# Reading a nanobody interface, mutation by mutation

The target is the DUF3768 domain-containing protein from Alphaproteobacteria.

Target sequence: MDEDSVTKIRQLNDHARCNFADCQIVLTRAVQKLENLDCLFTQIQQFDVFTQANDPYGEHDFGSLRFAGETIFWKIDYYDLDRRNHSPDPSDPNVTARVLTIMLGEEY

Starting nanobody, numbered sequentially along the chain: DVQLQESGGGLVQAGGSLRLSCAASGSFFEAVLTGWWRQAPGKEREFVARIILWTSTSLADSVKGRFTISIDSAENTLALQMNRLKPEDTAVYYCFANRYGSYWGQGTQVTVSS

Predicted starting complex, target first:
Amino acid sequence: MDEDSVTKIRQLNDHARCNFADCQIVLTRAVQKLENLDCLFTQIQQFDVFTQANDPYGEHDFGSLRFAGETIFWKIDYYDLDRRNHSPDPSDPNVTARVLTIMLGEEY
Amino acid sequence: DVQLQESGGGLVQAGGSLRLSCAASGSFFEAVLTGWWRQAPGKEREFVARIILWTSTSLADSVKGRFTISIDSAENTLALQMNRLKPEDTAVYYCFANRYGSYWGQGTQVTVSS
């Protein structure tokens, strides 16, 4: 994958996470039961702890954080527009449906 | 699919109040996130208020204590009550929802005169 495509994917993922826009948001049932979801969403927007271990390809498509005594994962997956298959080109928003899923670490 | 339509904007003197409404073609209770954003001339669109899963609300610091966000389930509307308005609140206000994707309204102008 060339650097221009990775950079574009990262920008699209950061946009989706930081604005909760241009994506579908999915909360697992366990996450829906947590209190203070506004605080959780704020922490996800502000997440900036990307390391070689958790983000080896630089896409900013996954992160882990602590919230209310729980480990929370957030993850962006790239589907085609029908959401049946992987996106043919995740760097192109015209052919990609992004899904941001927020879950407990144990659900991953 | 959600179509959003704002209403309630207008011209008001500083210190006054306005109530914005947003009607949706689908139920707001099925959205993960609903809220209001605004855009002043020459500025980027900015967050004002949101409700997550109809229970958890957040307001921007600049409007805390002055604005209230709510969902009226009987009328299937999202509302923004704006009190003690300031000229800095002048902007186009956009209704936003995320349910199976992100949806924006067309916007309603709020102008606060000194």

Every structure and every binding outcome below is computed by a model, and none has been measured in the laboratory.

## T57S + S102K

The starting nanobody is the first template. Its Ser102, in CDR3, packs against the target's Ala21, and its side chain hydrogen-bonds to the backbone of the target's Asp22. Thr57, in CDR2, only grazes the target's Asp38. What happens when Thr57 becomes serine and Ser102 becomes lysine?

Result: the double mutant is predicted to diminish binding by a large margin, so the template stays as it is. The model finds no reliable placement for either new side chain. Lysine is much longer than serine and positively charged, so it may not fit where the small Ser102 sat. The two mutations arrive together, however, and the loss cannot be pinned on either.

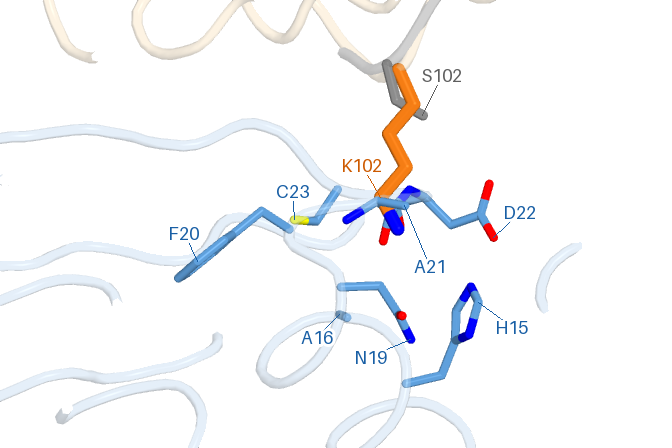
S102K laid onto the earlier design's pose, with the old side chain in gray, the new one in orange and target residues including Asn19, Phe20, Ala21 and Asp22 in blue. Dashes in these pictures mark polar contacts in a single prediction; the text follows the consensus of the predictions, so the two can differ.

## I52V

Ile52, in CDR2, packs on three target residues: Leu37, Asp38 and Phe41. Valine is also greasy, but one carbon smaller. Does the interface notice?

Result: it does, and the mutant is inferior by the score. The template is retained. Val52 still packs on the target's Leu37 and Phe41 but loses its contact with Asp38. The likely reason is size: a shorter side chain fills less of the space between binder and target.

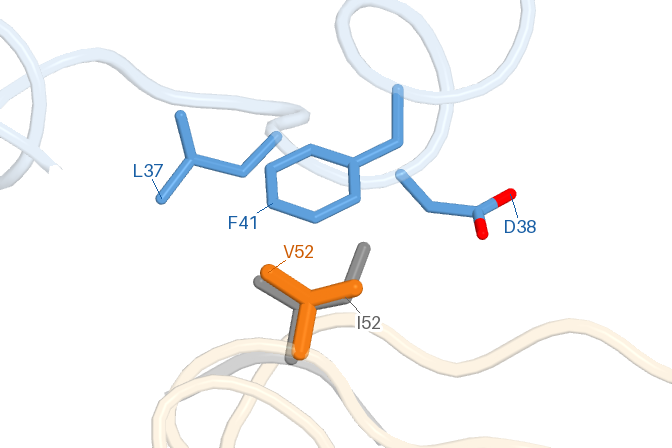
I52V beside the target's Leu37, Asp38 and Phe41.

## R50V + G101N

Arg50, in CDR2, forms a salt bridge with the target's Asp38 and hydrogen bonds to Thr42 and Gln45. Gly101, in CDR3, lightly touches the target's Cys23 and Gln24. Can valine at 50 and asparagine at 101 take over?

Result: predicted binding is strongly reduced, and the template does not change. Neither new residue is placed with confidence. Valine has no charge and no polar group in its side chain, so it cannot replace the salt bridge or the hydrogen bonds, which plausibly contributes to the loss. How much G101N adds is unknown.

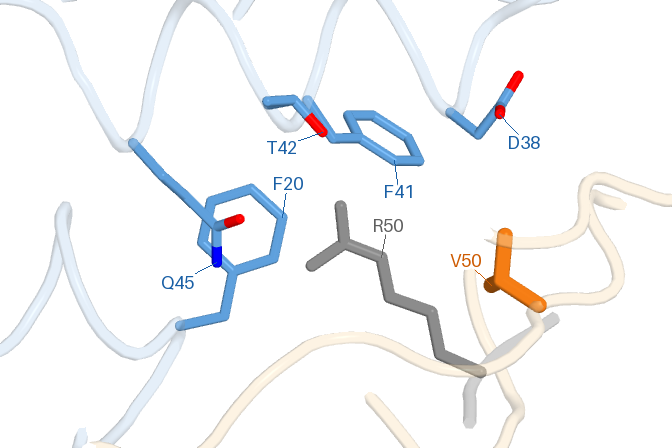
R50V near the target's Phe20, Asp38, Phe41, Thr42 and Gln45.

## R99S + Y100D

Now two neighbors in CDR3. Arg99 has no steady contact with the target. Tyr100 reaches the target's Arg83, but through its own backbone. What follows if a large positive residue becomes serine and a large aromatic one becomes aspartate?

Result: the double mutant is superior by the score, and it becomes the new template. Ser99 now lightly touches the target's Gln24 and Ile25, while Asp100 keeps the same backbone hydrogen bond to Arg83. These small changes hardly explain the gain, and the pair cannot be split into separate contributions.

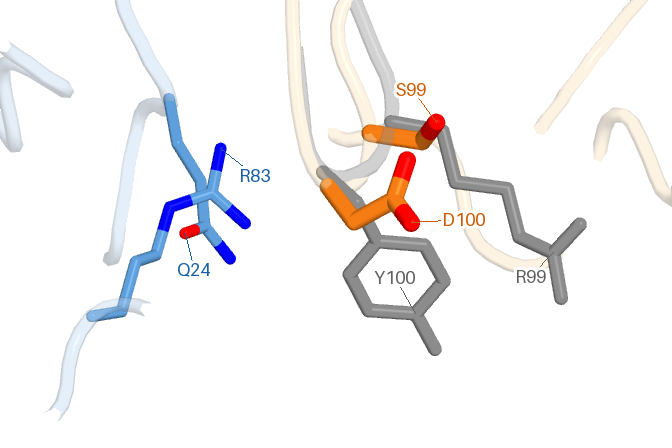
R99S and Y100D near the target's Gln24 and Arg83.

## L53M + N98D

In the new template, Leu53 of CDR2 packs on the target's Leu27, Gln32 and Leu37. Asn98 of CDR3 packs on Ile25, and its side chain hydrogen-bonds to the backbone of the target's Phe20, Cys23 and Ile25. Would methionine at 53 and aspartate at 98 serve as well?

Result: this mutant is far inferior by the score, and the template stands. The model settles on no dependable position for either residue. N98D swaps a neutral side chain for a negatively charged one, which may disturb that hydrogen-bonding network. L53M changes at the same time, so the blame stays shared.

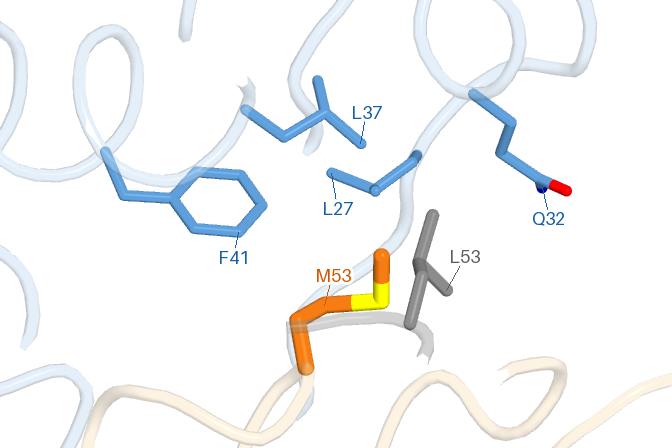
L53M near the target's Leu27, Gln32, Leu37 and Phe41.

## I52V with Ser99 and Asp100

The template has changed since valine was first placed at position 52. Ile52 still packs on the target's Leu37, Asp38 and Phe41. Does the new CDR3 make the smaller side chain acceptable?

Result: no, predicted binding is again reduced, and isoleucine stays in the template. Val52 keeps Leu37 and Phe41 and loses Asp38, just as before. The binder's Ser56 now packs on Asp38, yet this does not rescue the score. The repeat supports the same inference: valine is probably a little too small here.

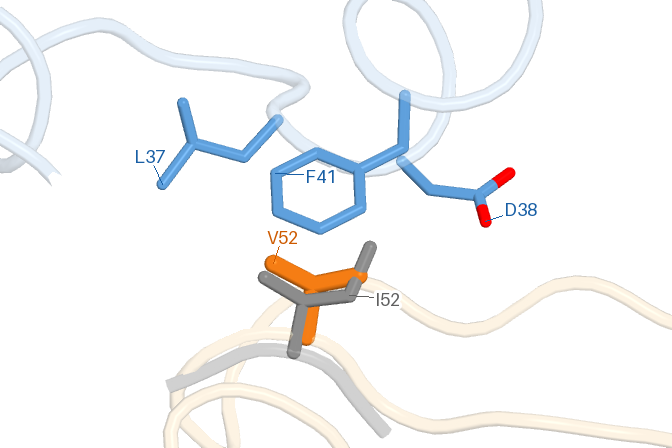
I52V in the updated template, beside the target's Leu37, Asp38 and Phe41.

## L53I

Leucine and isoleucine contain the same atoms, branched differently. Leu53 packs on the target's Leu27, Gln32 and Leu37. Does the branching matter?

Result: the mutation is predicted to diminish binding, and the template keeps leucine. Ile53 still packs on Gln32 and Leu37 but no longer on Leu27. Since size and greasiness are equal, the shape of the side chain is the likely culprit.

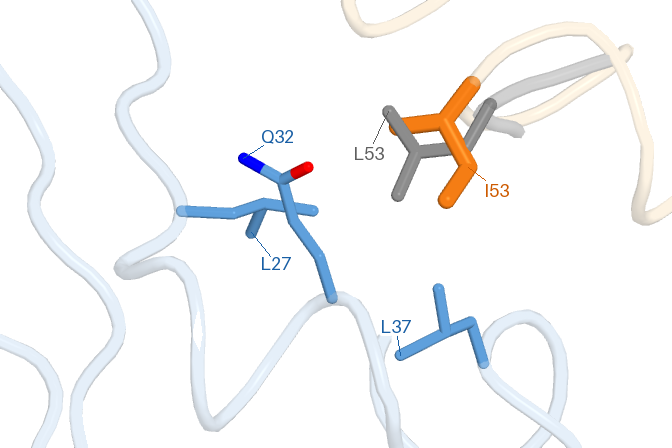
L53I near the target's Leu27, Gln32 and Leu37.

## I52T + S99V

Threonine is close to valine in size but carries a hydroxyl group. Here it replaces Ile52, while Ser99, which only brushes the target's Gln24 and Ile25, becomes valine. What should we expect?

Result: a large drop in predicted binding, with the template unchanged. No trustworthy pose emerges for either residue. Threonine is both smaller and more polar than isoleucine, a poor exchange beside Leu37 and Phe41 of the target. Whether S99V also hurts cannot be told from this pair.

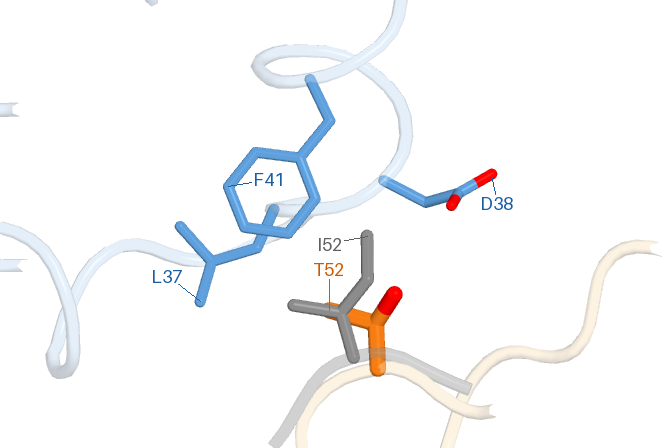
I52T near the target's Leu37, Asp38 and Phe41.

## S58Q

Ser58, in CDR2, packs on the target's Asp38. Glutamine is longer and can reach for new hydrogen bonds. Is a longer reach an advantage?

Result: the mutant is far inferior by the score, and serine remains in the template. Gln58 does gain a hydrogen bond to the target's Thr42. Around it, though, Arg50 loses its bond to Gln45, Ser56 loses its bond to the backbone of Asp38, and Phe96 no longer packs on Ala21. New contacts appear too: Trp37 packs on Asn19 and Ala21, and Arg50 bonds to the backbone of Asn19. The bulkier side chain probably shifts its neighbors, at a net cost.

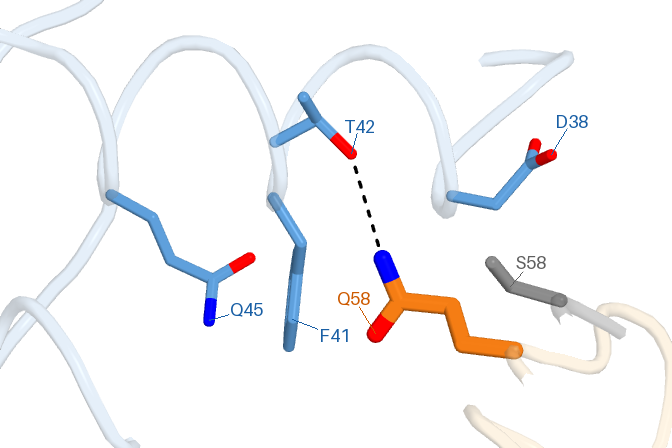
S58Q near the target's Asp38, Phe41, Thr42 and Gln45.

## D100R

Asp100 uses its backbone to hydrogen-bond to the target's Arg83. What if its side chain goes from negative to positive?

Result: predicted binding is essentially unchanged, and the template keeps aspartate. Arg100 makes the same backbone hydrogen bond. A contact made by the backbone can survive a change of side chain, which suggests that charge at this position matters little.

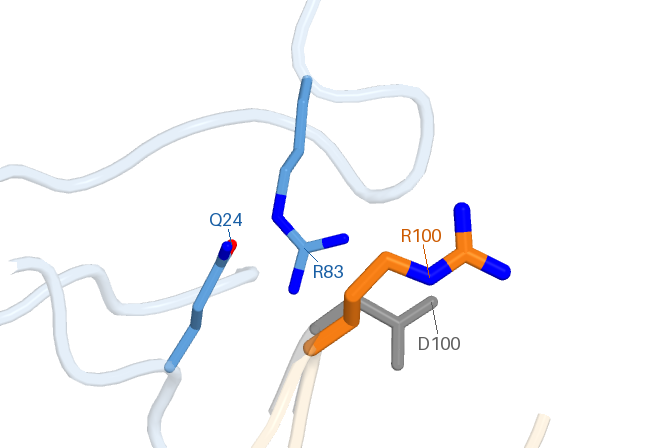
D100R near the target's Gln24 and Arg83.

## R50L

Arg50 is modelled here with hydrogen bonds to the target's Thr42 and Gln45. Leucine is a fair-sized side chain, but purely greasy. Can bulk stand in for polarity?

Result: it cannot, and predicted binding falls sharply; the template retains arginine. Leu50 loses both hydrogen bonds and merely grazes the target's Phe20. This mutation stands alone, so the loss belongs to position 50. The missing charge and hydrogen bonds are the likely reason.

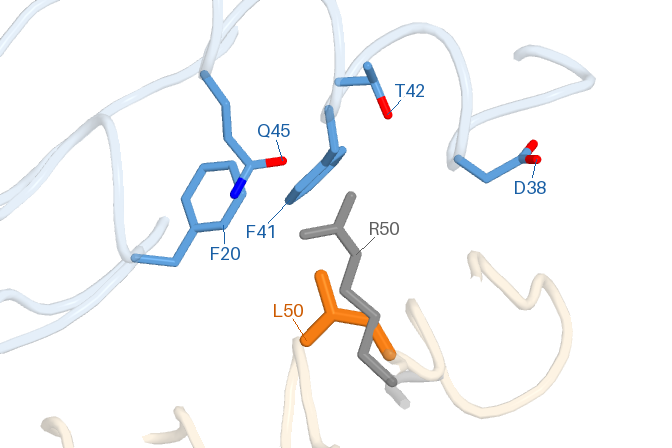
R50L near the target's Phe20, Asp38, Phe41, Thr42 and Gln45.

## S56R

Ser56, in CDR2, hydrogen-bonds through its side chain to the backbone of the target's Asp38. Does a long, positive arginine improve on it near that acidic residue?

Result: the mutant is predicted to bind far less well, and the template is kept. Arg56 packs on the target's Leu37, but the hydrogen bond to Asp38 is gone. A large side chain seems ill suited to a place where a small polar one fits.

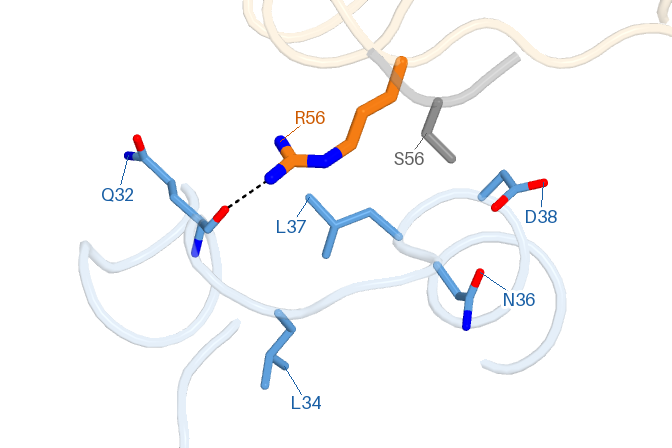
S56R near the target's Gln32, Leu34, Asn36, Leu37 and Asp38.

## I52Y

Valine is smaller than Ile52. What about something larger and aromatic, facing the same Leu37, Asp38 and Phe41 of the target?

Result: predicted binding is greatly reduced, and isoleucine holds its place in the template. The model cannot place Tyr52 with confidence. The ring is probably too big for the space that isoleucine occupies.

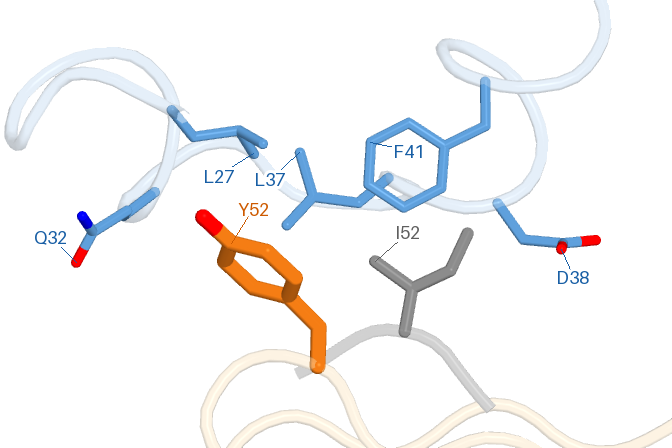
I52Y near the target's Leu27, Gln32, Leu37, Asp38 and Phe41.

## W54D

Trp54 sits in CDR2 beside the busy Leu53, yet has no steady contact with the target. What does exchanging this large aromatic residue for a small, charged aspartate do?

Result: the mutation is predicted to boost binding, and the template now carries Asp54. Like tryptophan before it, Asp54 makes no steady contact with the target. The contacts therefore leave the gain unexplained.

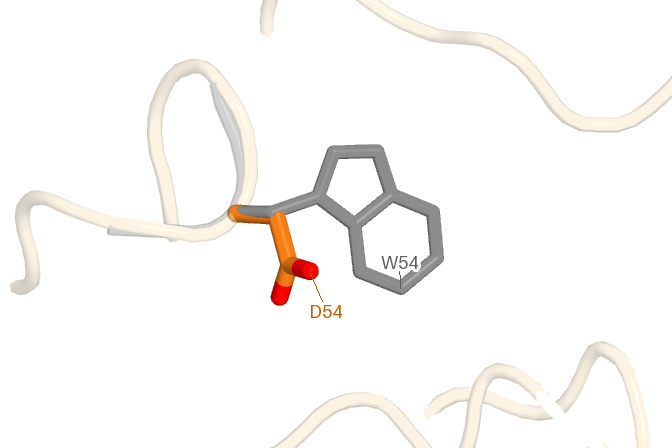
W54D, with no target residue close enough to be drawn.

## L53I beside Asp54

With a new neighbor at 54, is isoleucine at 53 now tolerated?

Result: the mutant is inferior by the score, and leucine stays in the template. This time Ile53 packs on the same target residues as Leu53: Leu27, Gln32 and Leu37. The list of contacts does not account for the loss, though a less suitable shape remains a reasonable guess.

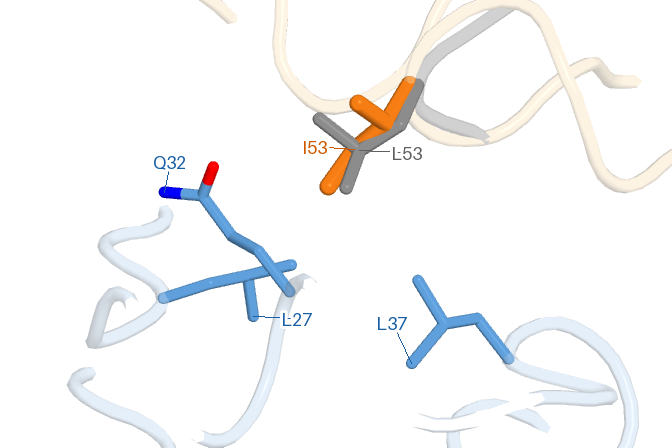
L53I in the Asp54 template, near the target's Leu27, Gln32 and Leu37.

## I52V + L53I

What if both greasy neighbors change together?

Result: predicted binding is strongly reduced, and the template is unchanged. Val52 keeps all three of its partners, Leu37, Asp38 and Phe41. Ile53 keeps Leu27 and Gln32 but loses Leu37, while the binder's Trp37 gains packing on Asn19. Two imperfect fits side by side may add up, although the modest change in contacts does not fully explain so large a drop.

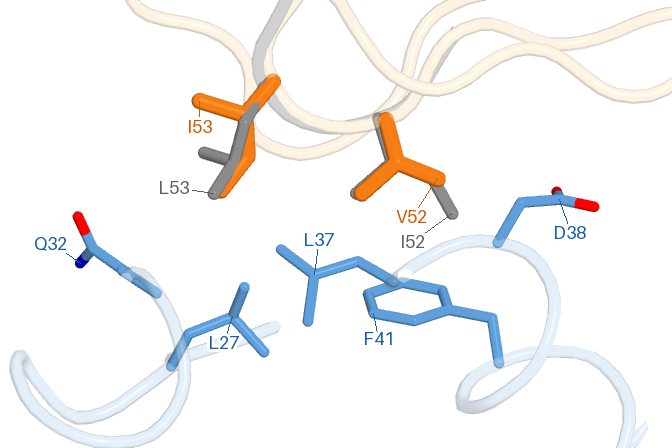
I52V and L53I near the target's Leu27, Gln32, Leu37, Asp38 and Phe41.

## The resulting design

The best design carries R99S + Y100D + W54D. It is predicted to be far superior to the starting nanobody, with moderate confidence in its modelled interface.

Final nanobody: DVQLQESGGGLVQAGGSLRLSCAASGSFFEAVLTGWWRQAPGKEREFVARIILDTSTSLADSVKGRFTISIDSAENTLALQMNRLKPEDTAVYYCFANSDGSYWGQGTQVTVSS

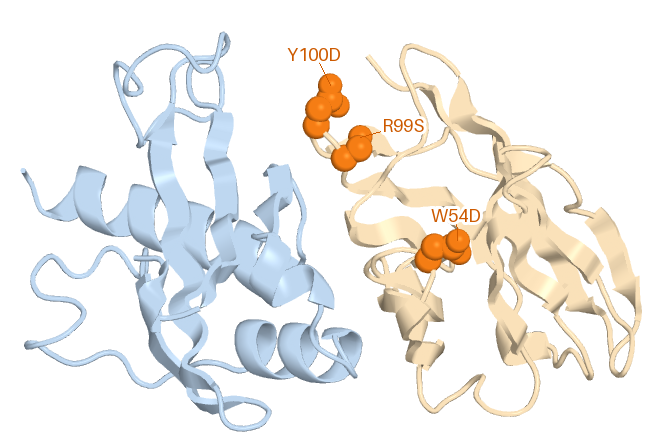
The whole final complex, with the target in pale blue, the binder in pale orange and the side chains that differ from the start as orange spheres.

## What this target wants from a binder

The predictions favor a greasy center in CDR2. Position 52 wants isoleucine against the target's Leu37, Asp38 and Phe41: valine scores worse, tyrosine far worse, and threonine fails in a pair. Position 53 wants leucine, since isoleucine loses each time; methionine is tested only alongside N98D, so its case is open.

Around that center, polar residues matter. Position 50 favors arginine, which can pair with Asp38 and hydrogen-bond to Thr42 and Gln45; greasy replacements are best avoided. Positions 56 and 58 favor small serine over arginine and glutamine respectively.

In CDR3, keeping Asn98 and Ser102 is the cautious choice, because both hydrogen-bond to the target's backbone, but their replacements are tested only in pairs. Position 100 tolerates either charge while its backbone holds Arg83. Val32, Leu33 and Phe96 also pack on the target, but are never mutated.

Finally, residues without steady contacts still deserve attention: replacing Trp54 improves the prediction, as does replacing Arg99 and Tyr100 together, for reasons the contacts do not reveal.